The target is an FCD domain-containing protein from Clostridium.

Target sequence: MNLYEMTKNEVLEMEYNKLNKQMQEIWNQQLKNPNGWTKTKFERVIAEHKVAIMDAIWTGKIIDDKVLNDYSDIQERFKKEIGENKNIKYKF

Starting nanobody, numbered sequentially along the chain: QVQLVESGGGSAQPGGSLRLSCAVSGSDFYAGIVGWFRQAPGKQRELVARINLFTGSTNYADSVKGRFTISRDNGWNTVYLQSNSLKPEDSAVYYCNVYLILPGNLGIGSYWGQGTQVTVSS

Backbone model:
């Protein structure tokens, strides 16, 4: 399944399932207040997901609303750039 | 402050090659997308090639497929456009555009370079 087809929670669950049992336990203990490695991992997973969605939009993929609703900043940016900037062709 | 510097432009003969570089500095980032755009006089600035810095996935305009290759270095600080089999119609100012996911609130930053001229003689 492509990242741009997954919700934020689905991506986080996928990454959690890749962890060994010790790291899964740490992840679960830190869900609401992550620090150190867990914070960096969590942020990197979200950043990767955001980039995957943006890349998919620019390459002409249709993104389900349930995925886009996780990231209003992505929706806002693409509306502005695709709909309002006529001097630059952002899509192939 | 994020800064972009394009380089590697210049003159080429038809069939020649140039390697364009886009160096990103001034901030850490988690992930990004880099696009190379070009603009010839009197024409719209258009996307030529795009790379997802995390996955390495690439896309190209039909006009450059098989001739241009976008790539990145191991540190993700520099993106290249290897432009082979150059034609006079490739003459343009080439710009890099980056979208970065920034530390902190994971916000999206969007930045343009100043451009580098490519001139292919006719």

Every structure and binding outcome here is a computed prediction, not a measurement.

The sequence containing Ile108 to Arg, in the binder's CDR3 loop, is predicted to bind far more loosely than the starting design, our first baseline. Ile108 nestles among the target's Met54, Asp73, Ile74 and Arg77. The variant has no reliable bound structure, but a positive charge probably fits poorly between a greasy methionine and another arginine.

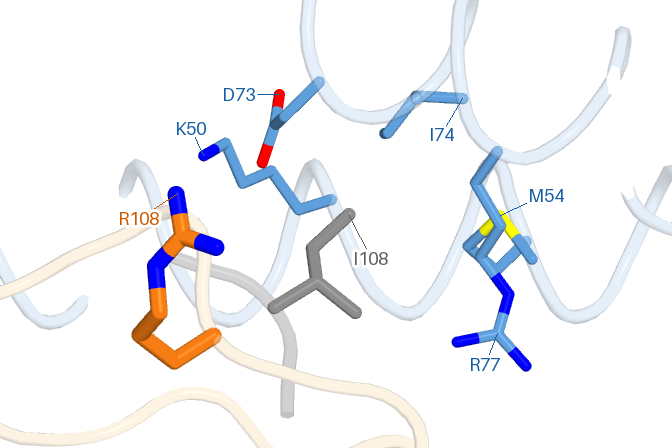
Ile108 to Arg, with the old side chain in gray, the new one in orange, and target residues including Met54, Ile74 and Arg77 in blue. Each close-up shows one of several predicted models, with close polar atoms joined by dashes; the text goes by what most predictions agree on, which may be fewer bonds.

For Ile33 to Leu, in CDR1, the prediction is a binder likely tighter than the baseline. Isoleucine touches the target's Val51, Met54, Asp55 and Trp58, while leucine keeps only Met54 and Asp55. However, the binder's Arg50 gains hydrogen bonds to the target's Thr59 and Asp55 backbone, so moving the side chain's branch point may help a neighbor settle. Leu33 joins the baseline.

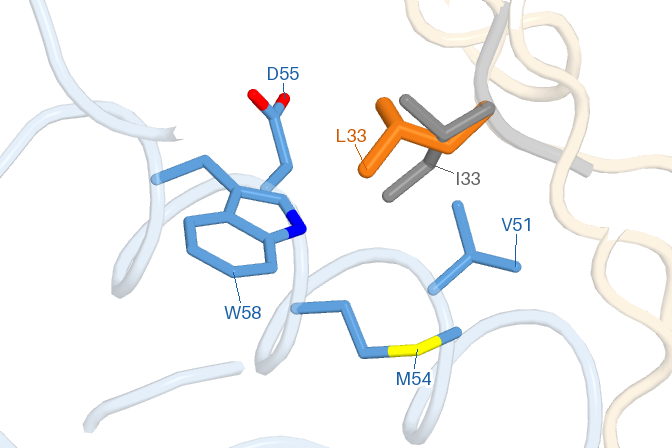
Ile33 to Leu beside the target's Val51, Met54, Asp55 and Trp58.

After Tyr30 to Arg in CDR1 and Ile101 to Phe in CDR3, the binder is expected to lose affinity. Tyr30 hydrogen-bonds to the target's Glu43 and lies against Glu43, Arg44 and Ala47. Arginine gives this up and puts a like charge near Arg44. Phe101 adds the target's Lys50 to its contacts, but the binder's Arg50 loses its new hydrogen bonds. Either replacement could be responsible, and neither is kept.

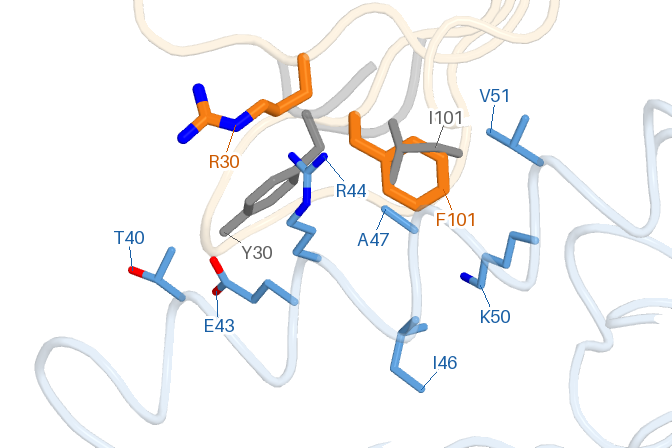
Tyr30 to Arg and Ile101 to Phe near the target's Glu43, Arg44, Ala47 and Lys50.

The variant with Leu33 to Arg and, in CDR2, Phe54 to Val is modelled to engage the target far less strongly than the baseline. Arg33 leaves the target's Met54 and Asp55 for Trp58, while Val54 keeps Glu48 but loses Ala47 and Val51. The binder's Arg50 also loses several contacts. Together, the replacements seem to strip away hydrophobic packing along this target helix.

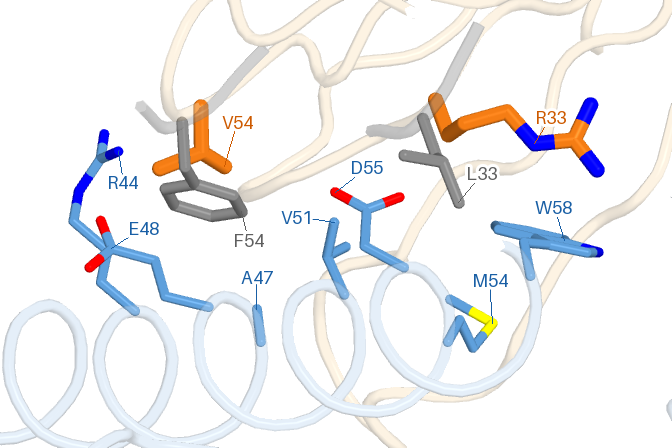
Leu33 to Arg and Phe54 to Val with the target's Glu48, Val51, Met54, Asp55 and Trp58.

All told, the variant pairing Leu33 to Phe with Arg50 to Glu is predicted to bind far more weakly. Arg50, in CDR2, forms a salt bridge with the target's Asp55, and Leu33 touches that same residue. No dependable pose emerges for the variant. Glutamate may repel Asp55, and the phenyl ring may be too bulky, but their effects cannot be separated.

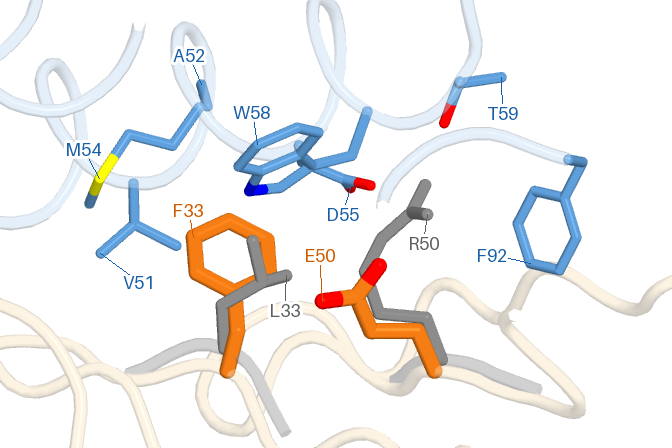
Leu33 to Phe and Arg50 to Glu, laid onto the earlier design's pose, near the target's Met54, Asp55, Trp58 and Thr59.

The sequence containing Phe54 to Leu is computed to bind more loosely. The binder's aromatic ring spans the target's Ala47, Glu48 and Val51, whereas leucine reaches only Glu48. Losing the nonpolar partners plausibly explains the drop, and the baseline is unchanged.

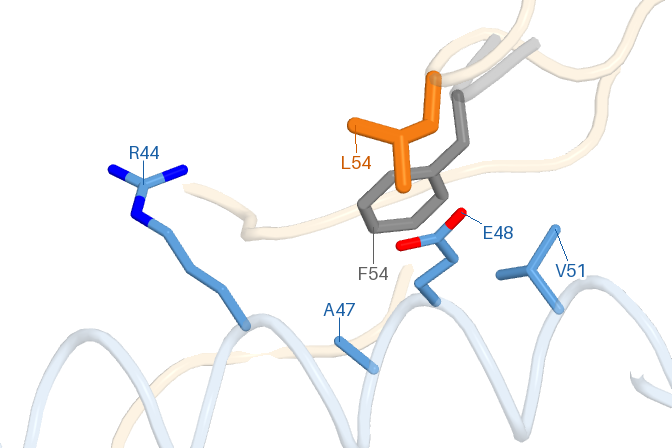
Phe54 to Leu facing the target's Arg44, Ala47, Glu48 and Val51.

For Ala31 to Pro in CDR1 with Tyr99 to Glu in CDR3, the prediction is a binder likely tighter than the baseline. Tyr99 rests against the target's Met54, Trp58, Arg77 and Glu81, hydrogen-bonding to the last. Glu99 instead makes a salt bridge with Arg77 and a hydrogen bond to Trp58. Pro31, like alanine, only grazes the target, though it might stiffen its loop. The credit cannot be divided, and both replacements carry forward.

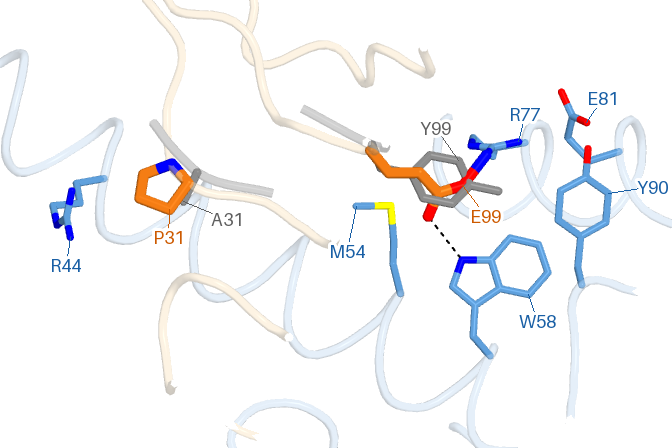
Ala31 to Pro and Tyr99 to Glu with the target's Arg44, Trp58, Arg77 and Glu81.

After Tyr30 to Asp, the binder is expected to show lower affinity than the new baseline. Aspartate forms a salt bridge with the target's Arg44 but surrenders the ring's packing and the hydrogen bond to Glu43. The binder's Gly104 also loses its backbone bond to Glu43. A charge pair apparently cannot make up for all this.

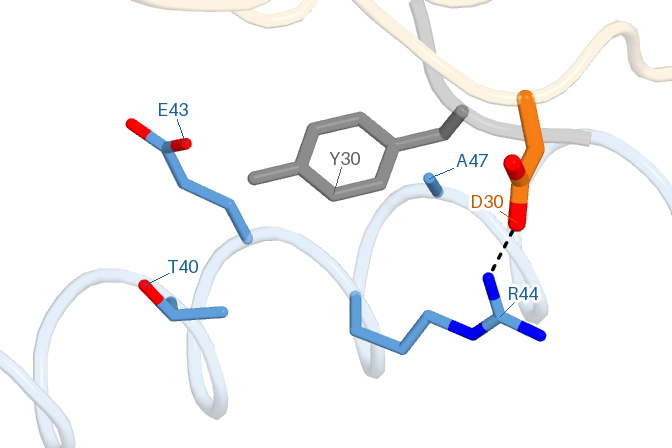
Tyr30 to Asp beside the target's Thr40, Glu43, Arg44 and Ala47.

The variant with Tyr30 to Phe and Phe54 to Val is modelled to engage the target about as strongly as the baseline. Phe30 loses the hydrogen bond but still covers the target's Glu43, Arg44 and Ala47, suggesting that the ring matters more than the hydroxyl. Val54 holds on to the target's Glu48 and Val51 while releasing Arg44 and Ala47. Neither replacement is adopted.

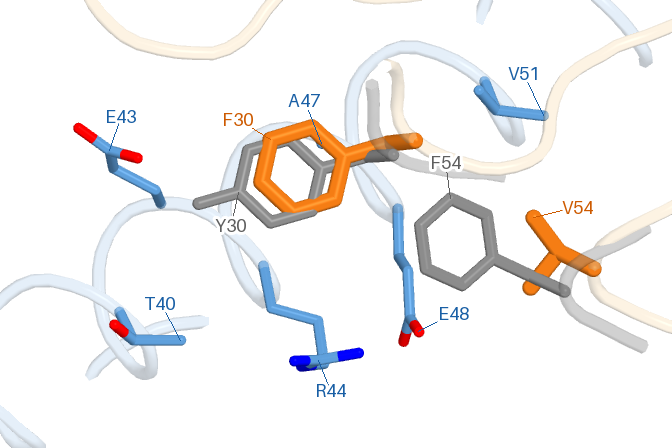
Tyr30 to Phe and Phe54 to Val along the target's Glu43, Arg44, Ala47, Glu48 and Val51.

All told, the Glu99 to Arg variant is predicted to bind about the same. Arginine stays against the target's Trp58 and sits near the like-charged Arg77, but finds a salt bridge with Glu81. Because the target offers both charges here, the reversal may simply exchange partners. The baseline keeps Glu99.

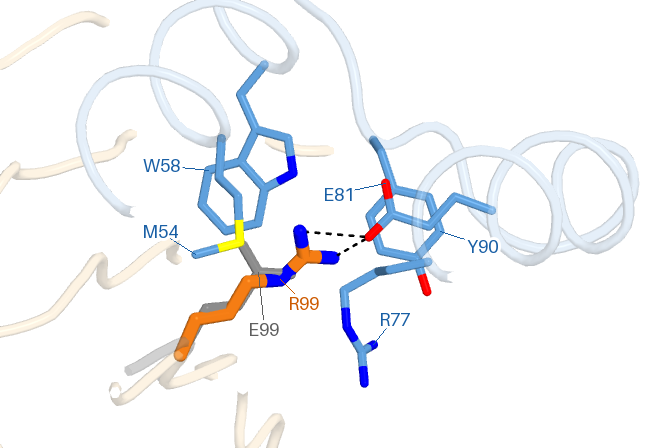
Glu99 to Arg among the target's Trp58, Arg77 and Glu81.

The sequence containing Tyr30 to Gly is computed to bind more loosely. With no side chain, the position has no lasting contact. Hydrogen bonds also vanish from binder Gly104 to target Glu43 and from binder Glu99 to target Trp58, so the ring may help steady the wider interface.

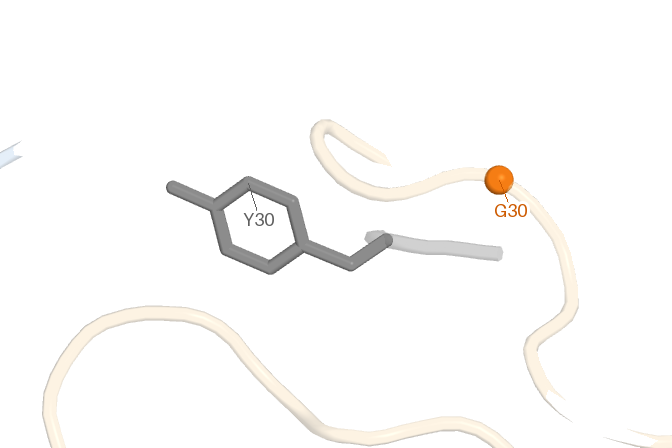
Tyr30 to Gly, with the old binder laid onto the new pose and no target residue close enough to draw.

For Phe54 to Leu with Leu100 to Val, in CDR3, the prediction is a binder likely tighter than the baseline. Leu54 keeps the target's Glu48 and Val51 but drops Arg44 and Ala47, and position 100 makes no consistent contact either way. The contacts do not explain the gain. Leu54 alone hurt an earlier baseline, so Val100 or the intervening replacements may alter its fit. Both Leu54 and Val100 carry forward.

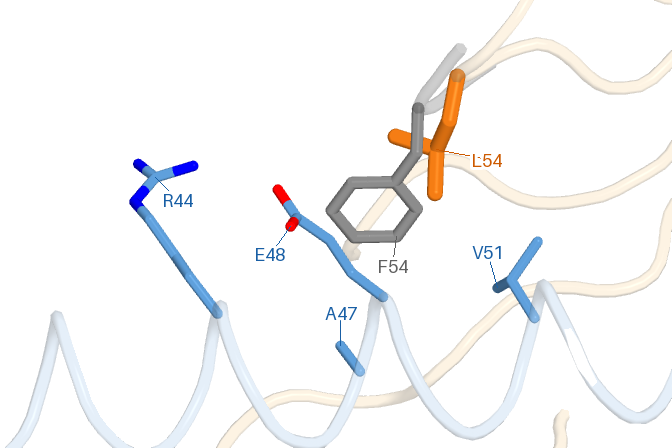
Phe54 to Leu next to the target's Arg44, Ala47, Glu48 and Val51.

After Gly104 to Gln and Leu106 to Val, both in CDR3, the binder is expected to lose affinity. Gly104's backbone hydrogen bond to the target's Glu43 disappears, and glutamine finds no stable partner. Val106 retains the target's Ile46 and a backbone bond to Lys50 but trades Glu43 for Ala47. Both positions thus let go of Glu43, which may be the cost.

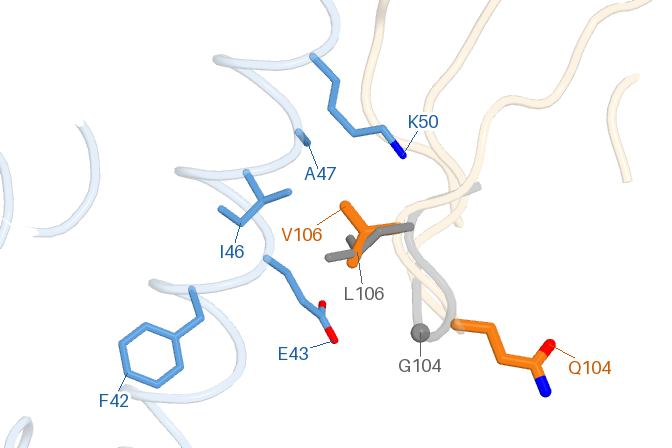
Gly104 to Gln and Leu106 to Val near the target's Glu43, Ile46, Ala47 and Lys50.

The variant with Gly32 to Gln in CDR1 and Ser110 to Leu in CDR3 is modelled to engage the target less strongly. Position 32 still only brushes the target's Val51, while Leu110 makes fuller contact with Arg77. Packing increases elsewhere too, but the binder's Arg50 and Gly104 lose their respective hydrogen bonds to target Thr59 and Glu43, perhaps outweighing those gains.

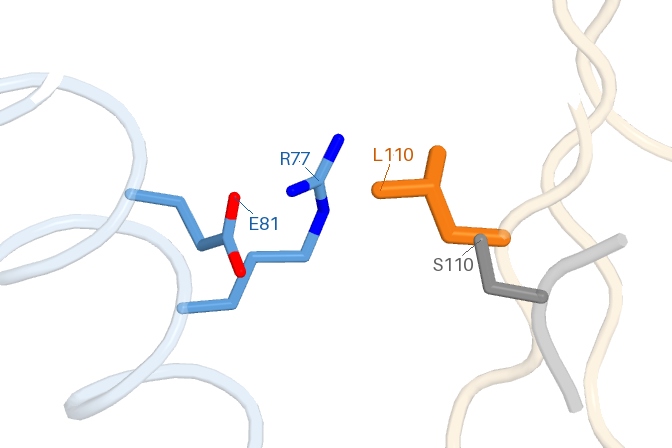
Ser110 to Leu beside the target's Arg77 and Glu81.

All told, the Ile108 to Tyr variant is predicted to bind more weakly. Tyrosine keeps the target's Met54 and Arg77, reaches Phe78 and makes a backbone hydrogen bond to Asp73, but loses isoleucine's packing against Asp73 and Ile74. This site seems to prefer a compact aliphatic group to a long ring.

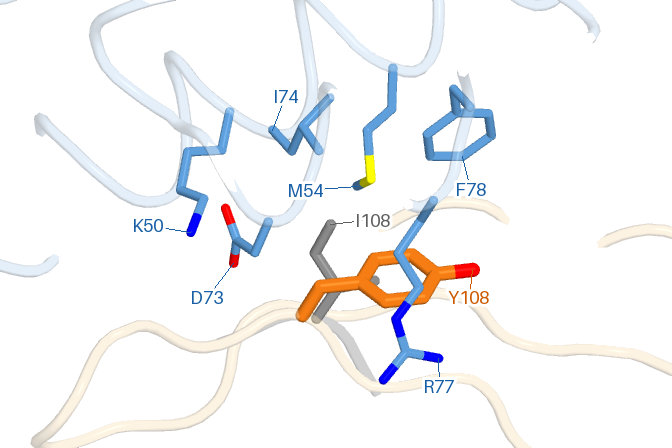
Ile108 to Tyr among the target's Met54, Asp73, Ile74, Arg77 and Phe78.

The sequence containing Leu106 to Glu is computed to bind more loosely. Leucine leans on the target's Glu43 and Ile46 while its backbone bonds to Lys50. Glutamate sustains none of this, probably because it is repelled by Glu43 and poorly matched to nonpolar Ile46.

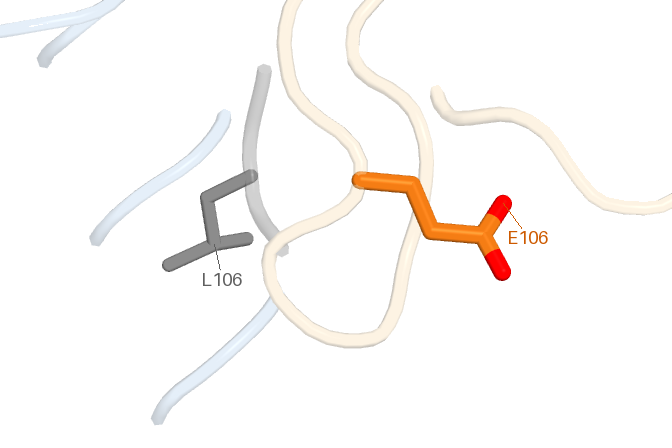
Leu106 to Glu, with the old binder laid onto the new pose and no target residue near enough to show.

For Arg50 to His, the prediction is a binder likely on par with the baseline. Histidine stays against the target's Trp58 and swaps the salt bridge with Asp55 for a hydrogen bond, losing the bond to Thr59. A polar partner for Asp55 may be enough without a full charge. Arg50 stays.

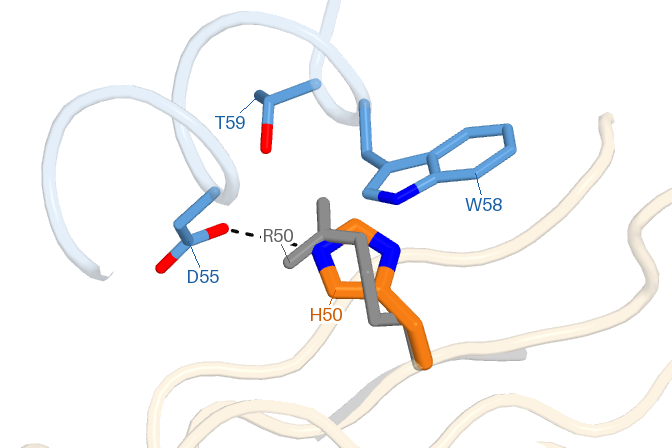
Arg50 to His with the target's Asp55, Trp58 and Thr59.

After Leu54 to Lys, the binder is expected to roughly match the baseline's affinity. Leucine's packing against the target's Glu48 and Val51 gives way to a salt bridge with Glu48, apparently an even trade. Leu54 stays.

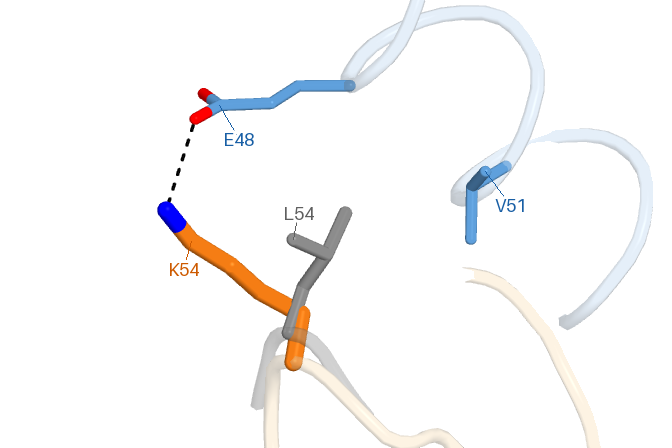
Leu54 to Lys facing the target's Glu48 and Val51.

The best design overall carries Ala31 to Pro, Ile33 to Leu, Phe54 to Leu, Tyr99 to Glu and Leu100 to Val. It is predicted to bind far more tightly than the start, with a confidently modelled interface.

Final sequence: QVQLVESGGGSAQPGGSLRLSCAVSGSDFYPGLVGWFRQAPGKQRELVARINLLTGSTNYADSVKGRFTISRDNGWNTVYLQSNSLKPEDSAVYYCNVEVILPGNLGIGSYWGQGTQVTVSS

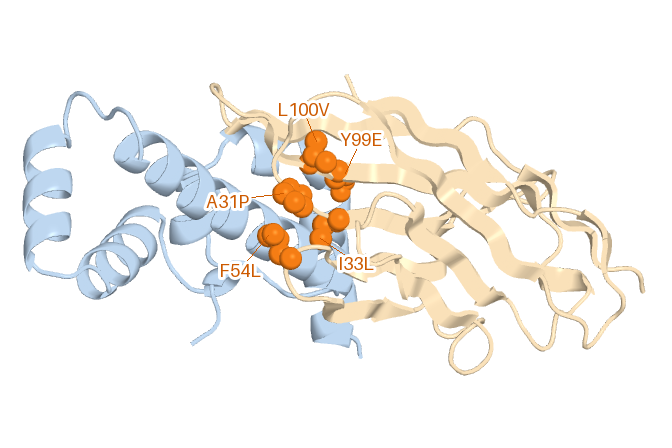
The final complex, with the target in pale blue, the binder in pale orange and side chains that differ from the start as orange spheres.

Against this target, the predictions favor a binder that lays nonpolar side chains along the helical stretch from Glu43 to Thr59 and secures them with polar contacts. That means an aromatic ring at binder position 30 over the target's Glu43, Arg44 and Ala47, and leucine at 33 against its Val51, Met54 and Asp55. In CDR3, they favor leucine at 106 on target Ile46, isoleucine at 108 between target Met54 and Ile74, and probably glycine at 104 for its backbone bond to target Glu43.

Other binder positions allow more choice. Position 50 suits arginine or histidine as a partner for target Asp55, and position 99 takes either charge, pairing with target Arg77 or Glu81. Position 54, beside target Glu48, accepts leucine or lysine, though its preferences depend on the surrounding sequence. Pro31 and Val100 belong to improved pairs, but their own contributions are unknown.

The predictions argue against removing the ring at 30, placing an acid at 106, or putting arginine or tyrosine at 108. Arginine or phenylalanine at 33 and glutamate at 50 also look risky, although each appears only alongside another replacement.